Scientist: A tyrosine flanked by glycines stands out in one loop of our target, a DUF1642 domain-containing protein.

The target sequence is: MNKQEVIEEIKNLEGLTILDKTINFDSEMIPKKEVFNIINQIDEPEKPVLTKEEAEWVDKLTDVYDVPDALYYITRCGYGYGLTFEICGKTYELSLEDGITYGELYKLKERLVNAVLYSYEVDKVKYYEVYQKRTGAQLGVCEHGEDKKWFTDEELEVYGFNNLDEYGVEEVDV

The starting minibinder, 68 residues long, is: SEEERFRQFRFEMYQELRDFFEANPNITMPQMRDLGEQMQELILEAQRTGDYEGARQRLREAQREALQ

The predicted pose of the binder on its target:
Amino acid sequence: MNKQEVIEEIKNLEGLTILDKTINFDSEMIPKKEVFNIINQIDEPEKPVLTKEEAEWVDKLTDVYDVPDALYYITRCGYGYGLTFEICGKTYELSLEDGITYGELYKLKERLVNAVLYSYEVDKVKYYEVYQKRTGAQLGVCEHGEDKKWFTDEELEVYGFNNLDEYGVEEVDV
Amino acid sequence: SEEERFRQFRFEMYQELRDFFEANPNITMPQMRDLGEQMQELILEAQRTGDYEGARQRLREAQREALQ
Repeated sequence: MNKQEVIEEIKNLEGLTILDKTINFDSEMIPKKEVFNIINQIDEPEKPVLTKEEAEWVDKLTDVYDVPDALYYITRCGYGYGLTFEICGKTYELSLEDGITYGELYKLKERLVNAVLYSYEVDKVKYYEVYQKRTGAQLGVCEHGEDKKWFTDEELEVYGFNNLDEYGVEEVDV
Repeated sequence: SEEERFRQFRFEMYQELRDFFEANPNITMPQMRDLGEQMQELILEAQRTGDYEGARQRLREAQREALQ
């Protein structure tokens, strides 16, 4: 289903969110407009990169709900709802940081909407090996009695390996 | 009908809150949650009492307080 076909299907769902037993018929009007706003801002189809937790949540959402319902559960967040849905008495929630702003949440919603519409890729934790450029020697640290030679992006900064004039960094192949 | 009037009122409340969030994109999740919950309670109270204008005024007060 392409973007325009999804838009037309959603336009025809005057009462879809109204028919959901977990959501009052009278409380459903605003998320539909939010869905249209988000879909209309998608430029070109590209697969978003989701964290493992986001991917698991989206997978369960789309396993149970069709596209219009899945988009409703994403877009209603911030209007008295989190990123939550309930199946057979069990609640599925994607946790949000308390410091997330409306602008940041909107970008997250766009990413999740894209994942529902176009599928997604799961973010792999990338590891890097560090070497001193002058000598070619591989560098590491001893941490809690263990040699640490593989670093994430964040760890490169923590251990001071972020000066690319002095250090070379190569992604570890699995 | 009274149902149509209520639905239009509720839609306007949601639109007002969304417009507020769009004008204040740095508002945070606890603030959004608090305002969203207050809006939902105000809508239910207005459904029971018929006082739609009071609900709108209380939502605007809550929005202003969130900016302080």

How do the two meet?

Colleague: All structures and binding effects here come from computation, not measurement. That tyrosine is target Tyr79, and Tyr14, Leu17, Arg18 and Phe21 of the binder's first helix gather around it. The binder's following loop makes backbone hydrogen bonds with target Tyr102 and Gly103, and its second helix reaches target Leu96, Asp98, Ile100 and Leu105.

Scientist: What does Phe21Trp do in the binder's first helix?

Colleague: Computed binding goes down sharply. Phe21 lies against target Tyr79 and Tyr102, whereas the mutant cannot be placed reliably. The larger indole may not fit between those tyrosines. The starting design remains the running best.

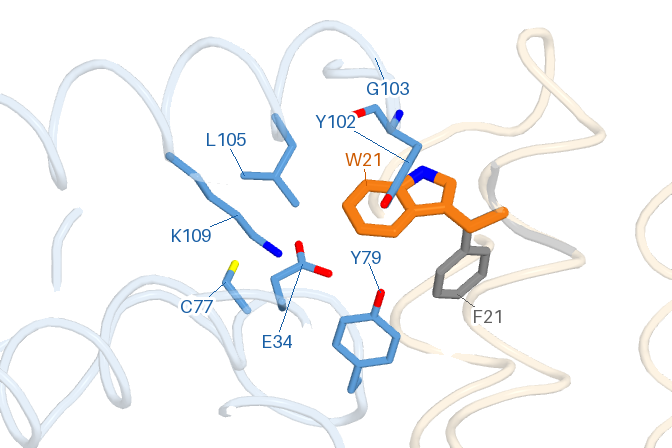
Phe21Trp laid onto the earlier pose near target Tyr79 and Tyr102, with the old side chain gray, the new one orange and target residues blue. Here and below, any dashes link polar atoms that lie close in one sampled model; the text goes by what most predictions agree on, which may be fewer bonds.

Scientist: And Phe21Trp together with Arg33Leu in the second helix?

Colleague: This mutant is also predicted to bind far worse, with no dependable pose. Leucine cannot make the salt bridge that binder Arg33 forms with target Asp98, but the tryptophan is already damaging alone, so the cost of that loss is unclear.

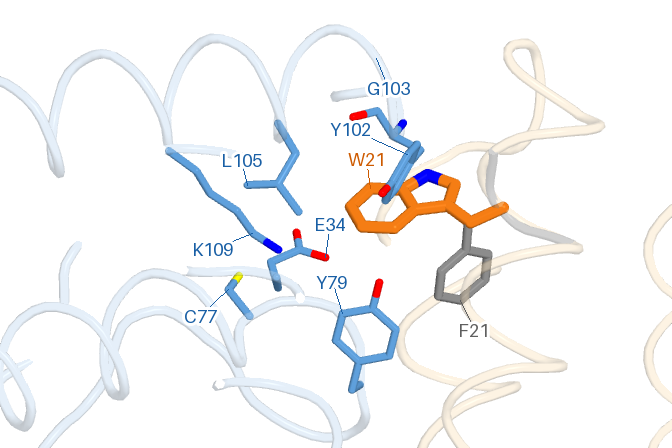
Phe21Trp from the double mutant, laid onto the earlier pose near target Tyr79, Tyr102 and Leu105.

Scientist: What about Phe21Met, with Ile27Arg in the loop?

Colleague: The pair is predicted to impair binding severely, and its placement is uncertain. Methionine removes the flat ring that meets both target tyrosines, while arginine puts a charge where the binder backbone bonds to target Tyr102. Either could be responsible.

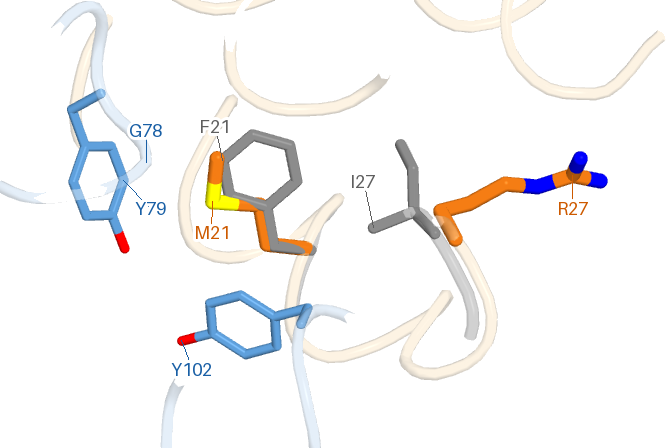
Phe21Met and Ile27Arg laid onto the earlier pose beside target Gly78, Tyr79 and Tyr102.

Scientist: How do Phe6His, Tyr14Arg and Gly36Asp fare, spread over both helices?

Colleague: Computed binding drops steeply. Originally, binder Tyr14 rests against target Ile30 and Tyr79, Phe6 grazes target Asp26, and Gly36 skims target Tyr79 and Gly80. Losing a ring or crowding that loop with aspartate might hurt, but there is no trustworthy pose to check.

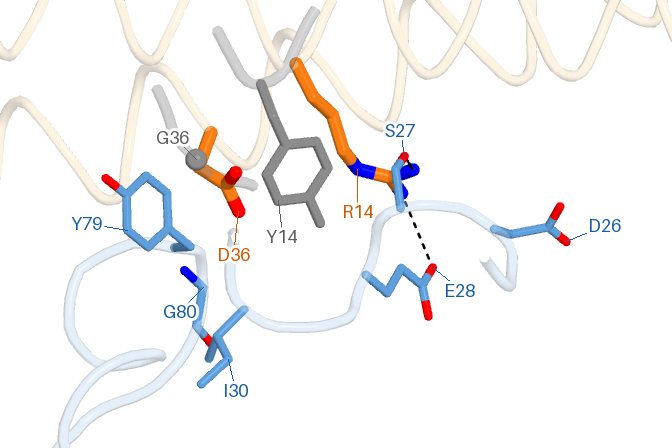
Tyr14Arg and Gly36Asp with target Ile30, Tyr79 and Gly80.

Scientist: Suppose the replacements are Arg10Gln, Arg18Val and Ile27His?

Colleague: That mutant is predicted to bind much worse. In the starting binder, Arg10 hydrogen-bonds to the backbone of target Asp26, Arg18 leans on target Tyr79, and Ile27 pairs its backbone with target Tyr102. The new arrangement is unresolved, so I cannot single out a cause.

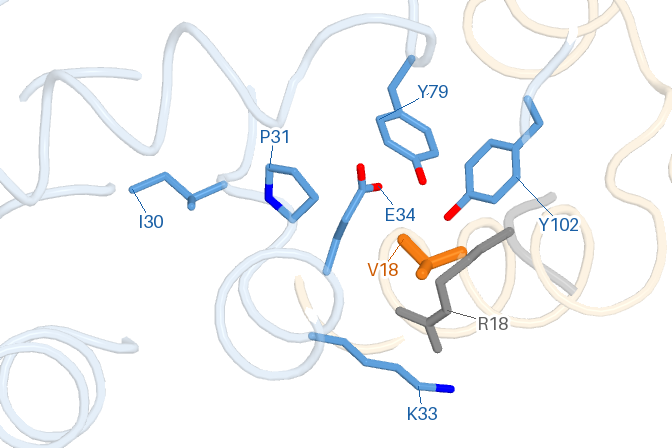
Arg18Val with target Glu34, Tyr79 and Tyr102.

Scientist: What happens with Thr28Val, Met29Arg and Gly36Tyr?

Colleague: Computed binding falls a long way, so the starting design is still the running best. Binder Met29 nestles against target Leu96, Asp98 and Ile100, while Thr28 and Gly36 make only glancing contacts. No credible pose emerges. A charge in that partly hydrophobic patch, or a bulky ring replacing glycine, could plausibly disturb the fit.

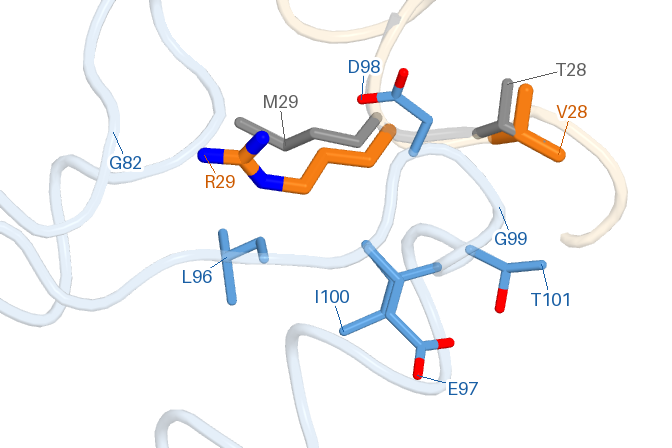
Met29Arg and Thr28Val laid onto the earlier pose near target Leu96, Asp98 and Ile100.

Scientist: What does Pro25Gln do by itself in the loop?

Colleague: It is predicted to improve binding, and this mutant becomes the running best. Glutamine keeps the backbone hydrogen bonds to target Tyr102 and Gly103 and also lies against Tyr102. That extra packing may explain the gain, even though binder Tyr14 loses contact with target Ile30.

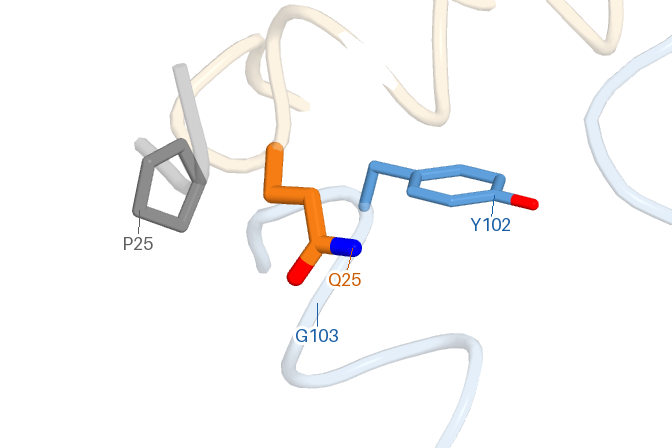
Pro25Gln beside target Tyr102 and Gly103.

Scientist: On that background, what about Gln40His in the second helix?

Colleague: Computed binding goes up, and His40 is carried forward. Like glutamine, histidine hydrogen-bonds to the backbone of target Tyr79, but it also meets target Tyr81. A polar ring seems suited to doing both jobs. The gain comes despite losing the salt bridge from binder Arg33 to target Asp98.

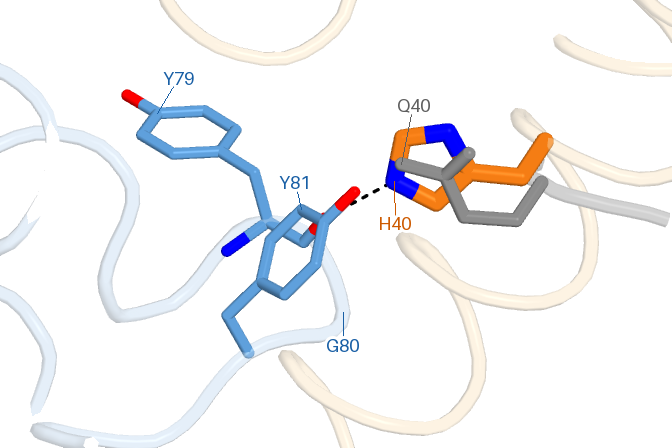
Gln40His beside target Tyr79, Gly80 and Tyr81.

Scientist: And Pro30Lys, near the start of that helix?

Colleague: The mutant is predicted to bind worse, so proline stays. Lysine keeps the contact with target Asp98 and adds a backbone hydrogen bond to it. Binder Met29 and Arg33 also gain bonds to Asp98, and Thr28 meets target Gly99. These contacts do not explain the decline; perhaps proline's rigidity helps shape the start of the helix.

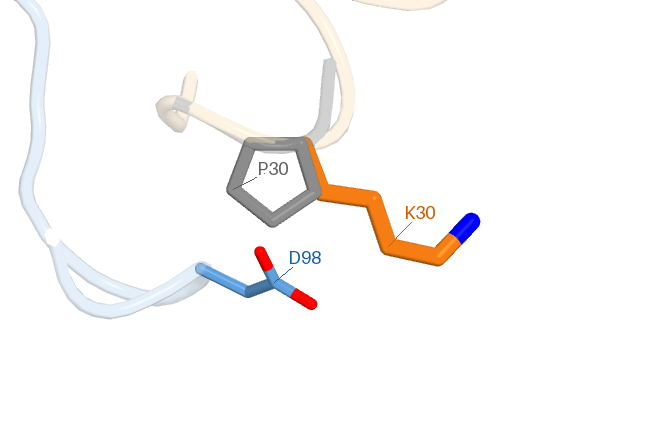
Pro30Lys near target Asp98, with the old binder laid onto the new pose.

Scientist: How about Arg10Glu in the first helix with Thr28Ile in the loop?

Colleague: Together they are predicted to improve binding, and both join the running best. Binder Arg10 has no stable contact by now, and glutamate only brushes target Phe25. Where threonine merely skims the target, isoleucine settles against its Gly99, Ile100 and Thr101. Target Asp98 also gains a backbone bond from binder Met29 and a salt bridge from Arg33. The larger hydrophobic side chain looks like the likelier contributor, but neither replacement is tested alone.

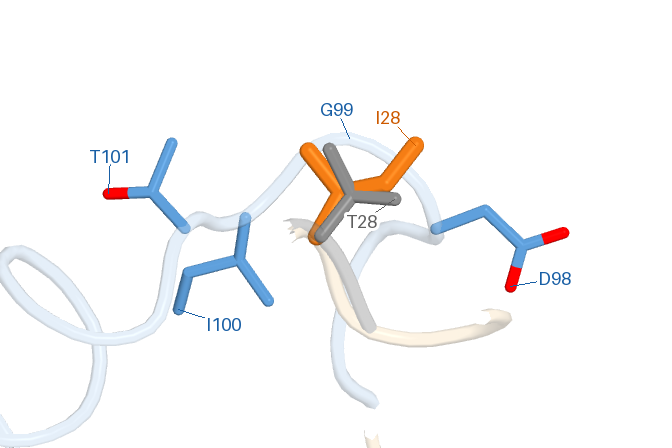
Thr28Ile near target Gly99, Ile100 and Thr101, with the old binder laid onto the new pose.

Scientist: What if the loop takes Gln25Pro, Asn26Asp and Ile28Thr?

Colleague: Computed binding goes down, and the running best stands. The two reversions give up packing along target Gly99 through Tyr102, while binder position 26 stays at the fringe of target Thr101. The bonds from binder Met29 and Arg33 to target Asp98 disappear, as does one from Glu22 to target Tyr102. A looser fit between the loops is a reasonable reading.

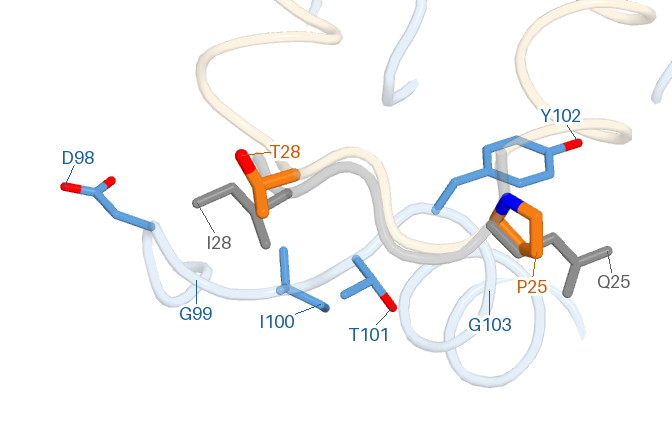
Gln25Pro and Ile28Thr along target Asp98 through Gly103.

Scientist: Back in the first helix, what do Leu17Val and Phe21Tyr give?

Colleague: Predicted binding is about the same, and neither is kept. Valine still reaches target Tyr79. Tyrosine preserves the contacts with target Tyr79 and Tyr102 and adds packing and a hydrogen bond to the backbone of Gly78. This suggests that position 21 accommodates a six-membered ring with or without a hydroxyl, though the two replacements could offset each other.

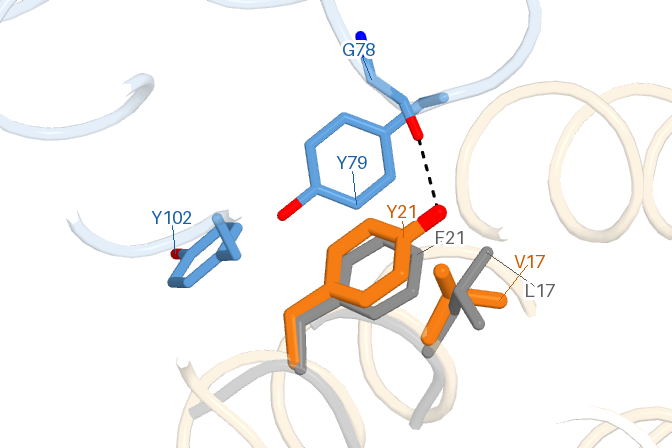
Phe21Tyr and Leu17Val with target Gly78, Tyr79 and Tyr102.

Scientist: And Glu37Gln in the second helix?

Colleague: Computed binding holds steady, so Glu37 remains. Either side chain only grazes target Gly80, suggesting that this charge matters little. Binder Tyr14 loses its contact with target Tyr79 without an evident cost.

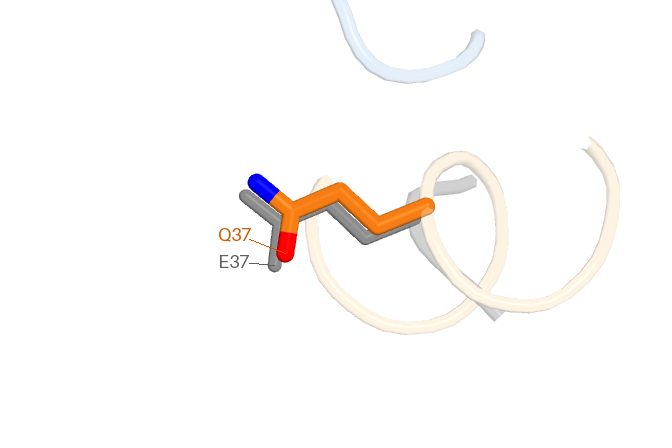
Glu37Gln, with no target residue close enough to be drawn.

Scientist: What does Met32Leu do in the same helix?

Colleague: It is predicted to impair binding greatly and is dropped. Methionine spans target Gly78, Tyr102 and Leu105, whereas leucine reaches only Tyr102. Binder Met29 also loses its backbone bond to target Asp98. Both side chains are hydrophobic, so methionine's longer, unbranched shape is probably what suits this spot.

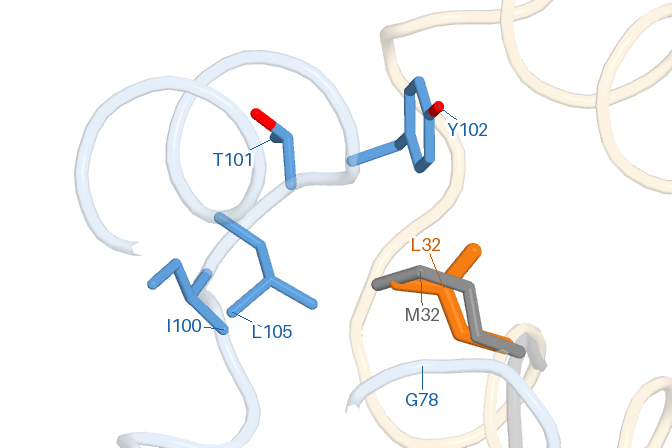
Met32Leu among target Gly78, Tyr102 and Leu105.

Scientist: How does the first helix respond to Phe11Tyr, Tyr14Phe and Arg18Phe?

Colleague: Computed binding is essentially unchanged, and none is adopted. Binder position 11 stays peripheral. Phe14 keeps target Tyr79 and, along with binder Glu10, picks up the target's own Met29. Phe18 lies against target Lys33 and Glu34, giving up arginine's salt bridge to Glu34 and contact with Tyr79. The binder's Met29 loses its backbone bond to target Asp98. Gains and losses may cancel.

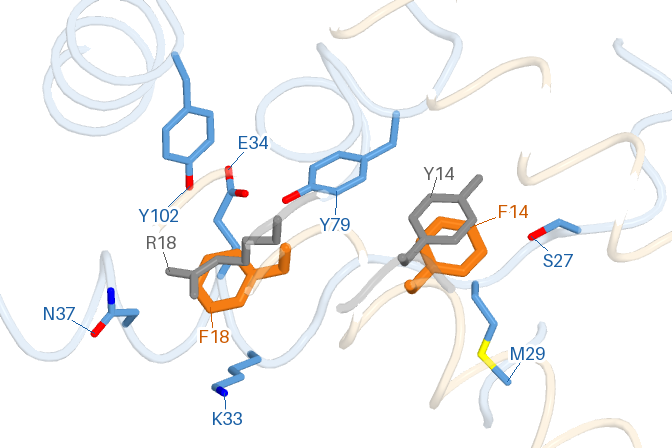
Arg18Phe and Tyr14Phe with target Met29, Lys33, Glu34 and Tyr79.

Scientist: What about Phe11Glu alone?

Colleague: This mutant is predicted to bind about as well, leaving the running best in place. Phenylalanine now only brushes target Lys33, and glutamate finds no lasting partner, so the ring apparently contributes little.

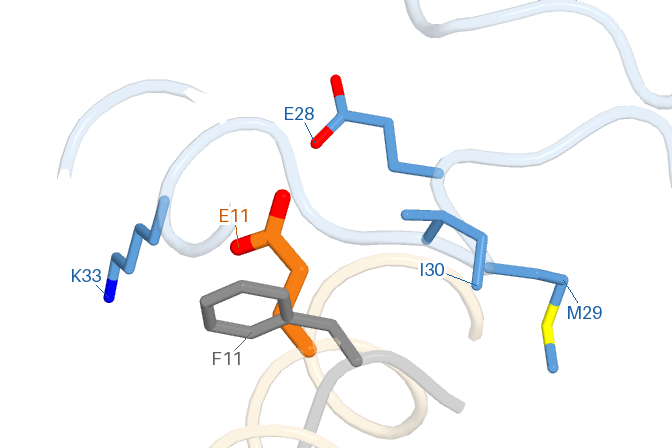
Phe11Glu near target Met29, Ile30 and Lys33.

Scientist: And Tyr14Leu, Gln25Pro and Met29Trp together?

Colleague: Computed binding goes up, and all three enter the running best. Tryptophan retains methionine's packing against target Leu96, Asp98 and Ile100 and its backbone bond to Ile100, and extends to Cys77 and Gly82. Leu14 keeps target Tyr79 and adds Pro31. Pro25 preserves the backbone bonds but gives up packing against target Tyr102. Also lost are the backbone bond and salt bridge to target Asp98, and binder Met32's contact with target Gly78. A broad indole bridging two target loops may outweigh those losses, but its effect is not isolated.

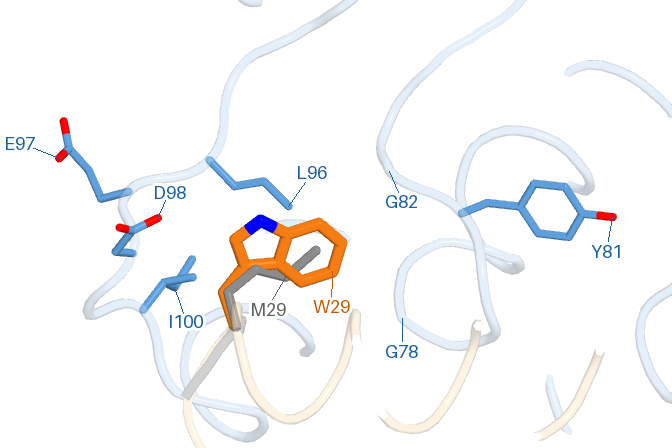
Met29Trp among target Gly82, Leu96, Asp98 and Ile100.

Scientist: What does Phe11Ala do on that background?

Colleague: Predicted binding stays level, and Phe11 is retained. Neither residue holds a persistent contact with the target, which fits the indifference to glutamate there.

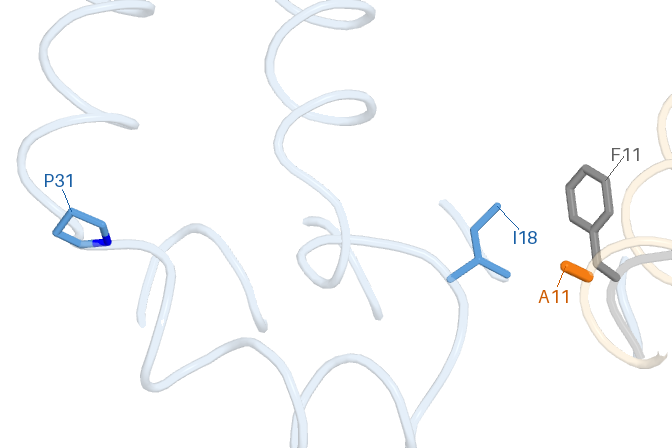
Phe11Ala with target Ile18 and Pro31.

Scientist: Which design comes out best overall?

Colleague: The one carrying Arg10Glu, Tyr14Leu, Thr28Ile, Met29Trp and Gln40His, with position 25 back to proline. It is predicted to bind far better than the start, and its interface is modelled with confidence.

Its sequence is: SEEERFRQFEFEMLQELRDFFEANPNIIWPQMRDLGEQMHELILEAQRTGDYEGARQRLREAQREALQ

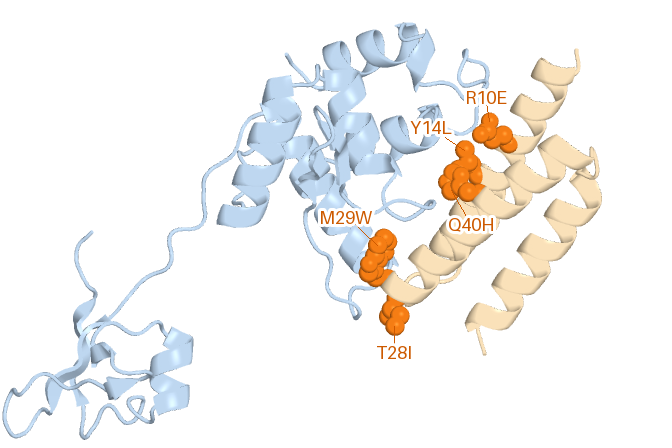
The whole final complex, with the target pale blue, the binder pale orange and side chains that differ from the start as orange spheres.

Scientist: So what does this target want from a binder?

Colleague: The predictions favor close packing around target Tyr79 and Tyr102: phenylalanine or perhaps tyrosine at binder position 21, a flexible methionine at 32, and hydrophobic support at 14 and 17. At 40 they favor histidine, which bonds to the target backbone while meeting target Tyr81.

They also favor backbone hydrogen bonds from binder positions 25, 27 and 29 to target Ile100, Tyr102 and Gly103. The best design accompanies these with isoleucine at 28 and tryptophan at 29, each introduced alongside other replacements, and proline at 30. Glutamine at 25 helps when tested alone, though proline is compatible with the best result.

Binder positions 11 and 37 appear tolerant, and the salt bridge to target Asp98 seems dispensable. The predictions argue against tryptophan at 21, leucine at 32 and lysine at 30. Less certainly, since the evidence comes from combined replacements, they disfavor methionine at 21, arginine at 14, 27 or 29, and bulk or charge in place of binder Gly36.